# Design review of a nanobody against an Arabidopsis SWIB/MDM2 domain

The target was the SWIB/MDM2 domain of zinc finger CCCH domain-containing protein 19 from Arabidopsis thaliana. The site was a mostly helical surface with adjoining loops, where hydrophobic side chains lay among polar and charged ones. Every structure and outcome here was computed, and none rests on a binding measurement.

Target sequence: SDETMEWASKELLDLVVHMRRGDRSFLPMLEVQTLLLAYIKRYNLRDPRRKSQVICDSRLQNLFGKSHVGHFEMLNLLDSHFLK

Starting nanobody (VHH), the first reference: EVQLLESGGGEVQPGGSLRLSCAASGFTISRFPMSWYRQAPGKQREWVSTIIPSGSTHYAESVKGRFTISRDNAKNTLYLQMSSLRAEDTAVYYCATHAGPGGSSDDFGFREYWGQGTLVTVKP

Predicted structure:
């Protein structure tokens, strides 16, 4: 294995760097969950007809591979984006 | 109301083992990521381990191979099995999660919930 590898996928790092003004330092799952929820709120991505659903913008579609994701689905999909 | 109550802390010799418990009420732990954090005196709180709804587990590098996170969904209780304990593991250990208001999973209005902590002391 390569210990110099980034701690997260390119897609997750893109979100993290965006939300943290360029900081790409390691962030544990709970803190990533917090950032993701803040992102969804900032860009008003909740489906108004299905409150448990997110309508993915281009960044979240790159991250999750879907146009709509549920809350629990999002959390499970994040698992594979942690590389360390 | 959402509550998290840690227990199982105590004093232990280096190389020893302890099992921490976090009894949860007001929400179903299998529906949320559940985490352990710790804070040593004078240091910032640091992440230790997480179990997600699928059962997948993640560990900080400093504890990998020595600590095991698990849960008992019937008892709504999170565990941290600690072994090969070292002096640097001395800290107050906290369980934590994000859940909706009142423990709901139906709304994106998640709140952070933390227990009050349980002290683990590893003798020098």
């Amino acid at each position: 294995s390569d210990e110099t590898m980034e701690w997260a996928s390119k897609e997750l790092l893109d979100l993290v760097v965006h939300m943290r003004r360029g900081d790409r330092s390691f962030l544990p799952m709970l803190e990533v969950q917090t950032l993701l929820l803040a992102y969804i709120k900032r860009y008003n991505l909740r489906d108004p007809r299905r409150k448990s659903q997110v309508i993915c913008d281009s960044r979240l579609q790159n991250l999750f591979g879907k146009s709509h994701v549920g809350h629990f689905e999002m959390l499970n999909l994040l698992d594979s984006h942690f590389l360390k | 109301e959402v509550q998290l109550l840690e227990s199982g802390g105590g004093e232990v010799q280096p190389g020893g083992s302890l099992r921490l418990s976090c009894a949860a009420s007001g929400f179903t732990i299998s529906r949320f990521p559940m985490s352990w954090y710790r804070q040593a005196p004078g240091k910032q709180r640091e992440w230790v381990s997480t179990i997600i709804p699928s059962g997948s587990t993640h560990y900080a590098e400093s504890v990998k191979g020595r600590f095991t996170i698990s849960r008992d969904n019937a008892k709504n209780t999170l565990y941290l099995q600690m072994s090969s304990l070292r002096a640097e593991d001395t800290a107050v250990y906290y369980c934590a999660t994000h859940a909706g208001p009142g423990g709901s999973s139906d709304d994106f209005g998640f709140r952070e919930y933390w227990g009050q902590g349980t002290l683990v002391t590893v003798k020098p």

Residues are numbered sequentially along each chain, not by an antibody scheme. Each variant was compared with the reference, meaning the best design up to that point.

1. H98L replaced a CDR3 histidine that lay against target Leu30, Gln33 and Thr34 and hydrogen-bonded to Thr34. Predicted binding was reduced. The variant could not be placed reliably on the target, so the cause was uncertain; in this background, the hydrogen bond may have helped position the nanobody.

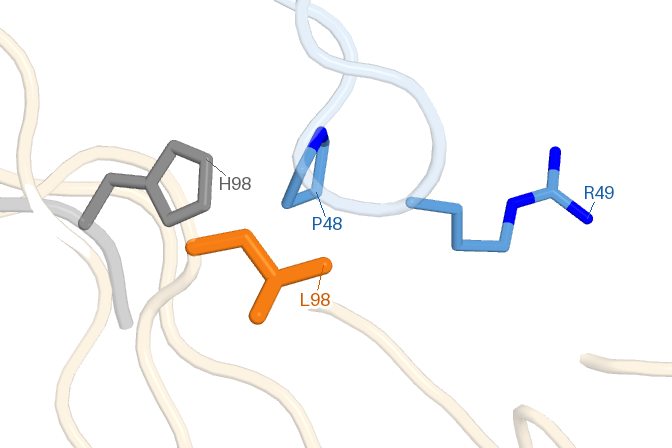
H98L with target Pro48 and Arg49, the old binder overlaid on the new pose; close-ups show the old side chain gray, the new one orange and target residues blue. In every panel, a dashed line is a polar contact in that particular model; the discussion ignores those that don't recur across predictions.

2. F108N changed the CDR3 phenylalanine that nestled among target Leu37, Arg46, Lys51, Ser52, Val54, His71 and Met74. The replacement was computed to be unfavorable. No dependable complex emerged, but a small polar amide probably could not fill this largely nonpolar pocket.

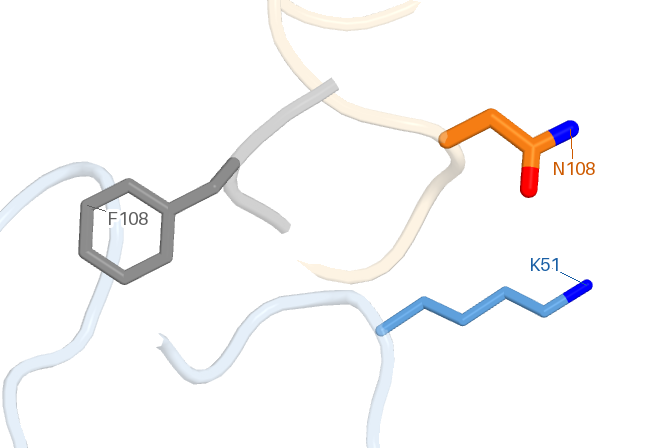
F108N with target Lys51, the old binder overlaid on the new pose.

3. H98S put serine in place of the CDR3 histidine touching target Leu30, Gln33 and Thr34. Predicted binding was weaker, and the binding geometry was uncertain. Serine can form hydrogen bonds, but was probably too short to cover this stretch of helix.

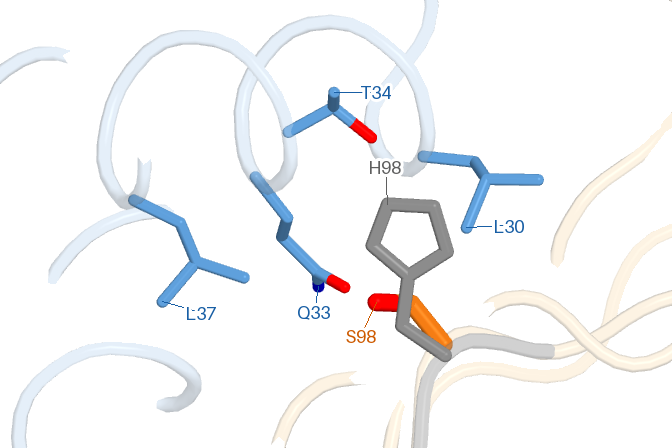
H98S with target Leu30, Gln33, Thr34 and Leu37.

4. F32Y added a hydroxyl to a CDR1 ring that only grazed target His71 and Phe72. Predicted binding was unchanged, and the reference stood. The tyrosine rested on target Phe72 and Leu75, and hydrogen bonds appeared elsewhere to target Asp79, Lys84 and Arg46. Binder Ile52 and Phe110 lost contact with target Met29 and Leu37, respectively, perhaps cancelling those gains.

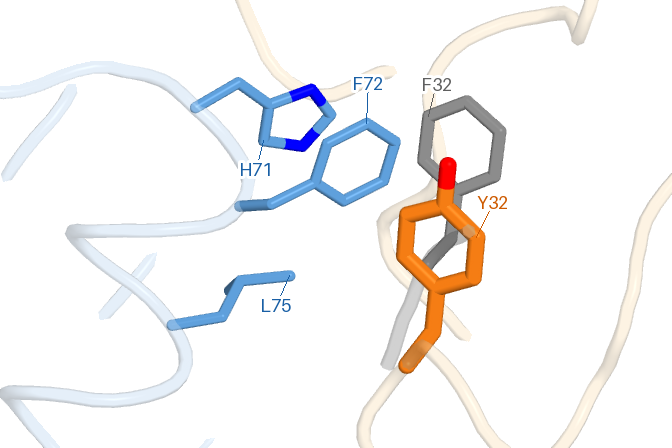
F32Y with target His71, Phe72 and Leu75.

5. F110E exchanged a CDR3 ring resting on target Leu37 and His71 for glutamate. This was predicted to diminish binding. The new contacts could not be assigned with confidence, though losing the ring and placing a charge beside leucine were plausible costs.

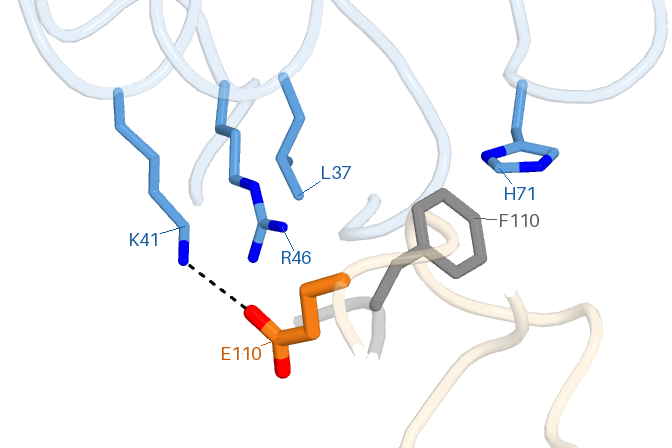
F110E with target Leu37, Lys41, Arg46 and His71.

6. R31Y replaced the CDR1 arginine that leaned on target Phe72. Predicted binding stayed about the same, and arginine was kept. The modelled arrangement was too uncertain to show whether tyrosine took over that contact.

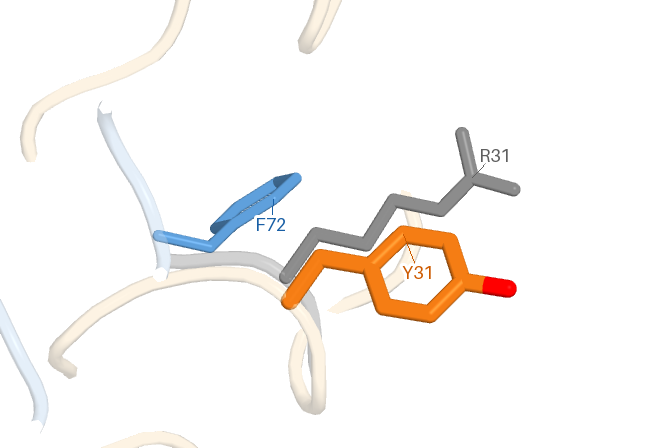
R31Y with target Phe72.

7. D107H altered the CDR3 aspartate that formed a salt bridge with target Arg46. Predicted binding was reduced. No reliable pose was found, but histidine lacks the negative charge for that pairing, which may have mattered in this reference.

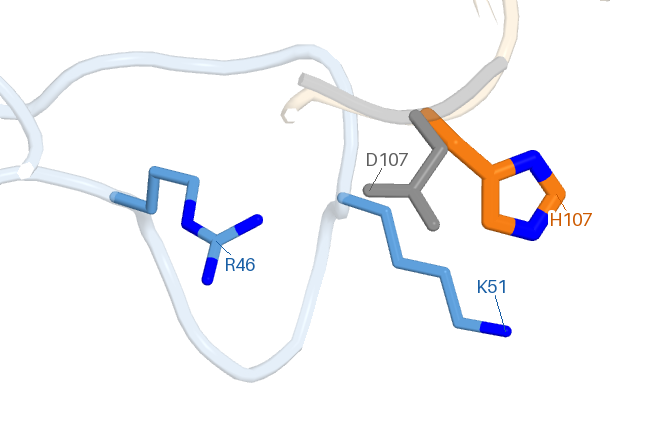
D107H with target Arg46 and Lys51.

8. F108D put aspartate in place of the CDR3 ring in the pocket around target Leu37, Val54 and Met74. It was computed to be unfavorable, and the nanobody's placement was unresolved. Together with F108N, this suggested that the pocket needed nonpolar bulk, despite the positive charges of target Arg46 and Lys51 nearby.

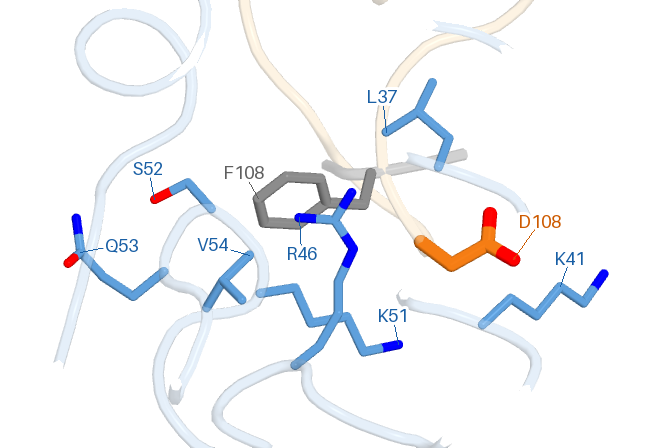
F108D with target Leu37, Lys41, Arg46, Lys51, Ser52, Gln53 and Val54.

9. D106Q neutralized a CDR3 aspartate in marginal contact with target Lys51 and Ser52. Predicted binding was weaker. There was no trustworthy model of the new complex, and the sparse original contacts did not explain the result.

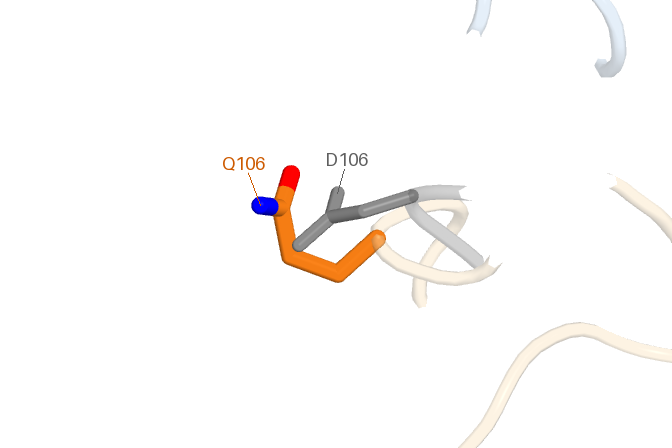
D106Q, with no target residue near enough to draw.

10. H58R replaced a CDR2 histidine that hydrogen-bonded to target Asp79. Predicted binding was greatly improved, and this variant became the reference. Arg58 formed a salt bridge with Asp79, lay against target Phe82 and Lys84, and hydrogen-bonded to both their backbones. Its length and charged guanidinium group probably let it engage the acid and the neighboring loop together. Elsewhere, binder His98 gained contact with target Leu37, while binder Ile52 left target Met29.

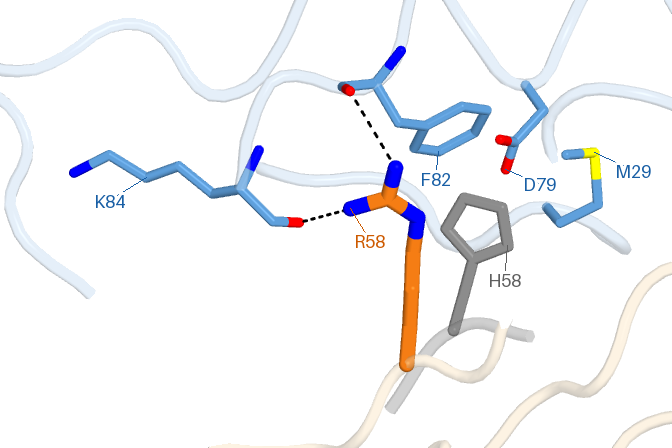
H58R with target Met29, Asp79, Phe82 and Lys84.

11. S105W enlarged a CDR3 serine that, in the new reference, only brushed target Lys51. Predicted binding was essentially unchanged, so serine stayed. Tryptophan contacted target Ile40, Arg46, Ser52, Val54, His71 and Met74, hydrogen-bonding to His71 and, through its own backbone, to Arg46. Among other shifts, binder Arg58 lost its salt bridge and binder His98 lost contact with target Leu37. The interface seemed to have traded some interactions for others.

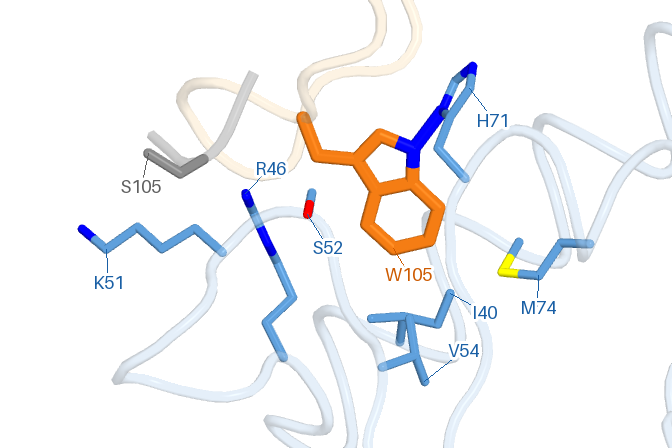
S105W with target Ile40, Arg46, Val54, His71 and Met74, the old binder overlaid on the new pose.

12. H98L was made alongside Arg58, where the CDR3 histidine touched target Leu30, Gln33, Thr34 and Leu37 and hydrogen-bonded to Thr34. Predicted binding was stronger, and the replacement was carried forward. Leucine kept those neighbors without the hydrogen bond, while binder Phe108 lost contact with target Met74. A nonpolar side chain probably suited the two target leucines. Since the same replacement was unfavorable in variant 1, its benefit appeared to depend on Arg58, perhaps because that residue steadied the complex.

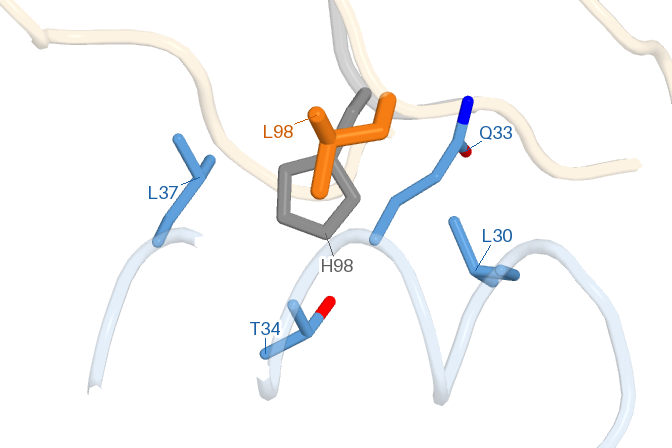
H98L with target Leu30, Gln33, Thr34 and Leu37.

13. D107P replaced the CDR3 aspartate, by then only lightly touching target Arg46 and His71. Predicted binding was sharply reduced, and no credible pose remained. With so little direct contact to lose, a likely cause was proline's restricted backbone and missing amide hydrogen, which could have distorted the loop beside binder Phe108.

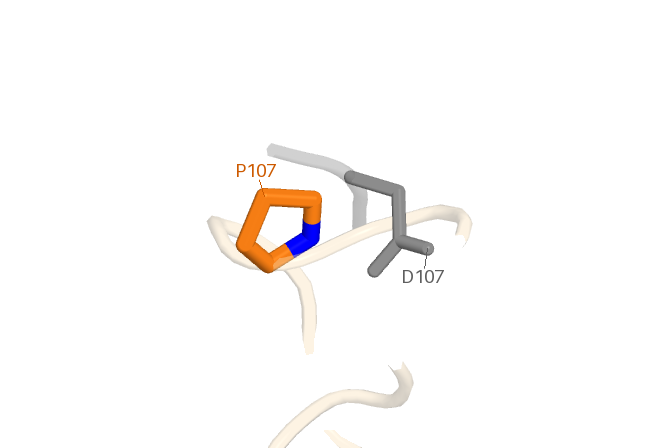
D107P, the old binder overlaid on the new pose, with no target residue near enough to draw.

14. I52R introduced arginine at a CDR2 position that rested against target Asp79. The replacement was computed to be neutral and was not kept. Arg52 formed a salt bridge with Asp79 and touched target Met29 and Phe82, but binder Arg58 lost its own bridge and its hydrogen bond to Phe82. The two arginines apparently competed for the same partners.

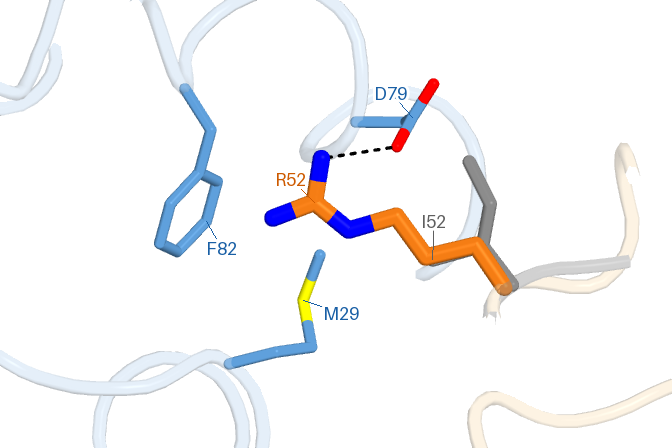
I52R with target Met29, Asp79 and Phe82.

15. E112Q converted a CDR3 glutamate, hydrogen-bonded to target Thr34, into its amide. This was predicted to boost binding, and the variant became the reference. Glutamine kept the bond and added contact with target Leu30. A neutral group was probably easier to bury beside that leucine than a carboxylate.

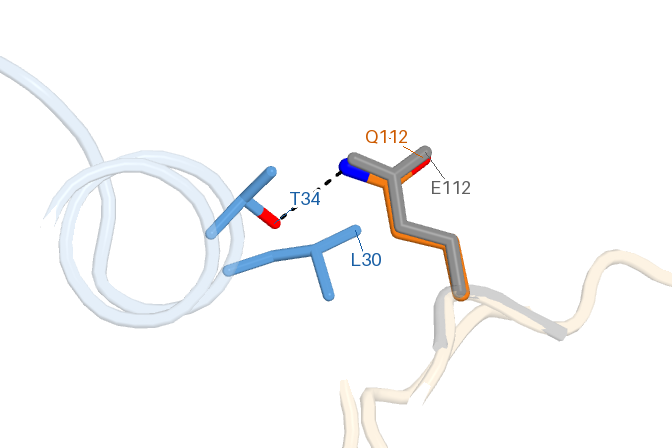
E112Q with target Leu30 and Thr34.

16. F110L substituted leucine for the CDR3 ring that now lay on target Leu37, His71 and Leu75. Predicted binding was weaker, so phenylalanine was retained. Leucine held on to Leu37 and His71 but exchanged Leu75 for target Phe72, and binder Asp107 gained contacts with target Lys51 and Ser52. Taken with F110E, this suggested that the ring's size and shape mattered as well as its hydrophobicity.

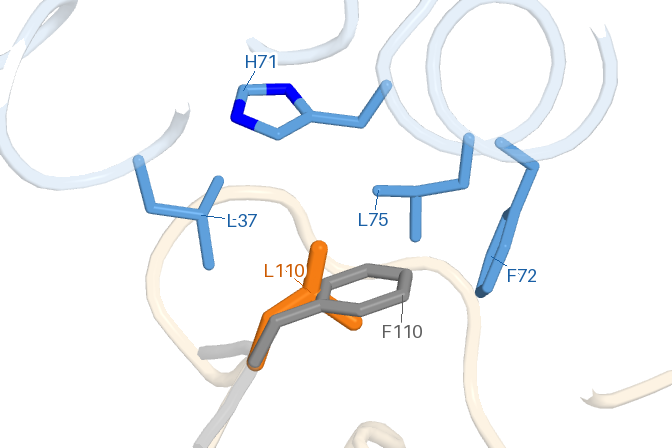
F110L with target Leu37, His71, Phe72 and Leu75.

The best design was variant 15, which combined H58R, H98L and E112Q. Its predicted binding was much stronger than that of the starting nanobody, and its interface was modelled with confidence.

Final sequence: EVQLLESGGGEVQPGGSLRLSCAASGFTISRFPMSWYRQAPGKQREWVSTIIPSGSTRYAESVKGRFTISRDNAKNTLYLQMSSLRAEDTAVYYCATLAGPGGSSDDFGFRQYWGQGTLVTVKP

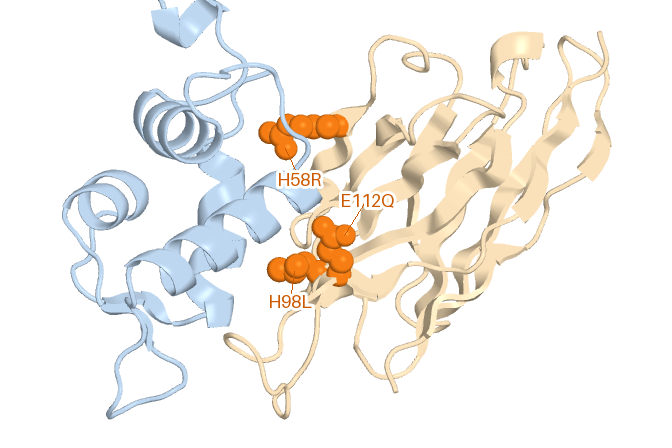
The whole final complex, with the target pale blue, the binder pale orange and the side chains that differ from the start as orange spheres.

Overall, the predictions favored hydrophobic coverage of the target's helices, combined with an arginine at binder position 58 reaching target Asp79 and the Phe82 backbone. With that arginine present, they preferred leucine at 98 against target Leu30 and Leu37, and neutral glutamine at 112 to hydrogen-bond with target Thr34. They also favored keeping aromatic rings at 108, in the pocket around target Leu37, Ile40 and Val54, and at 110, against target Leu37, His71 and Leu75. Framework residues Tyr37, Trp47 and Trp114 together covered target Phe26, Pro28, Leu30 and Glu31, although they were never varied.

The predictions argued against small polar residues at binder positions 98 and 108, glutamate or leucine at 110, glutamine at 106, and histidine or especially proline at 107. Extra bulk at 105 and a second arginine near target Asp79 brought no predicted gain, apparently because their new contacts displaced existing ones.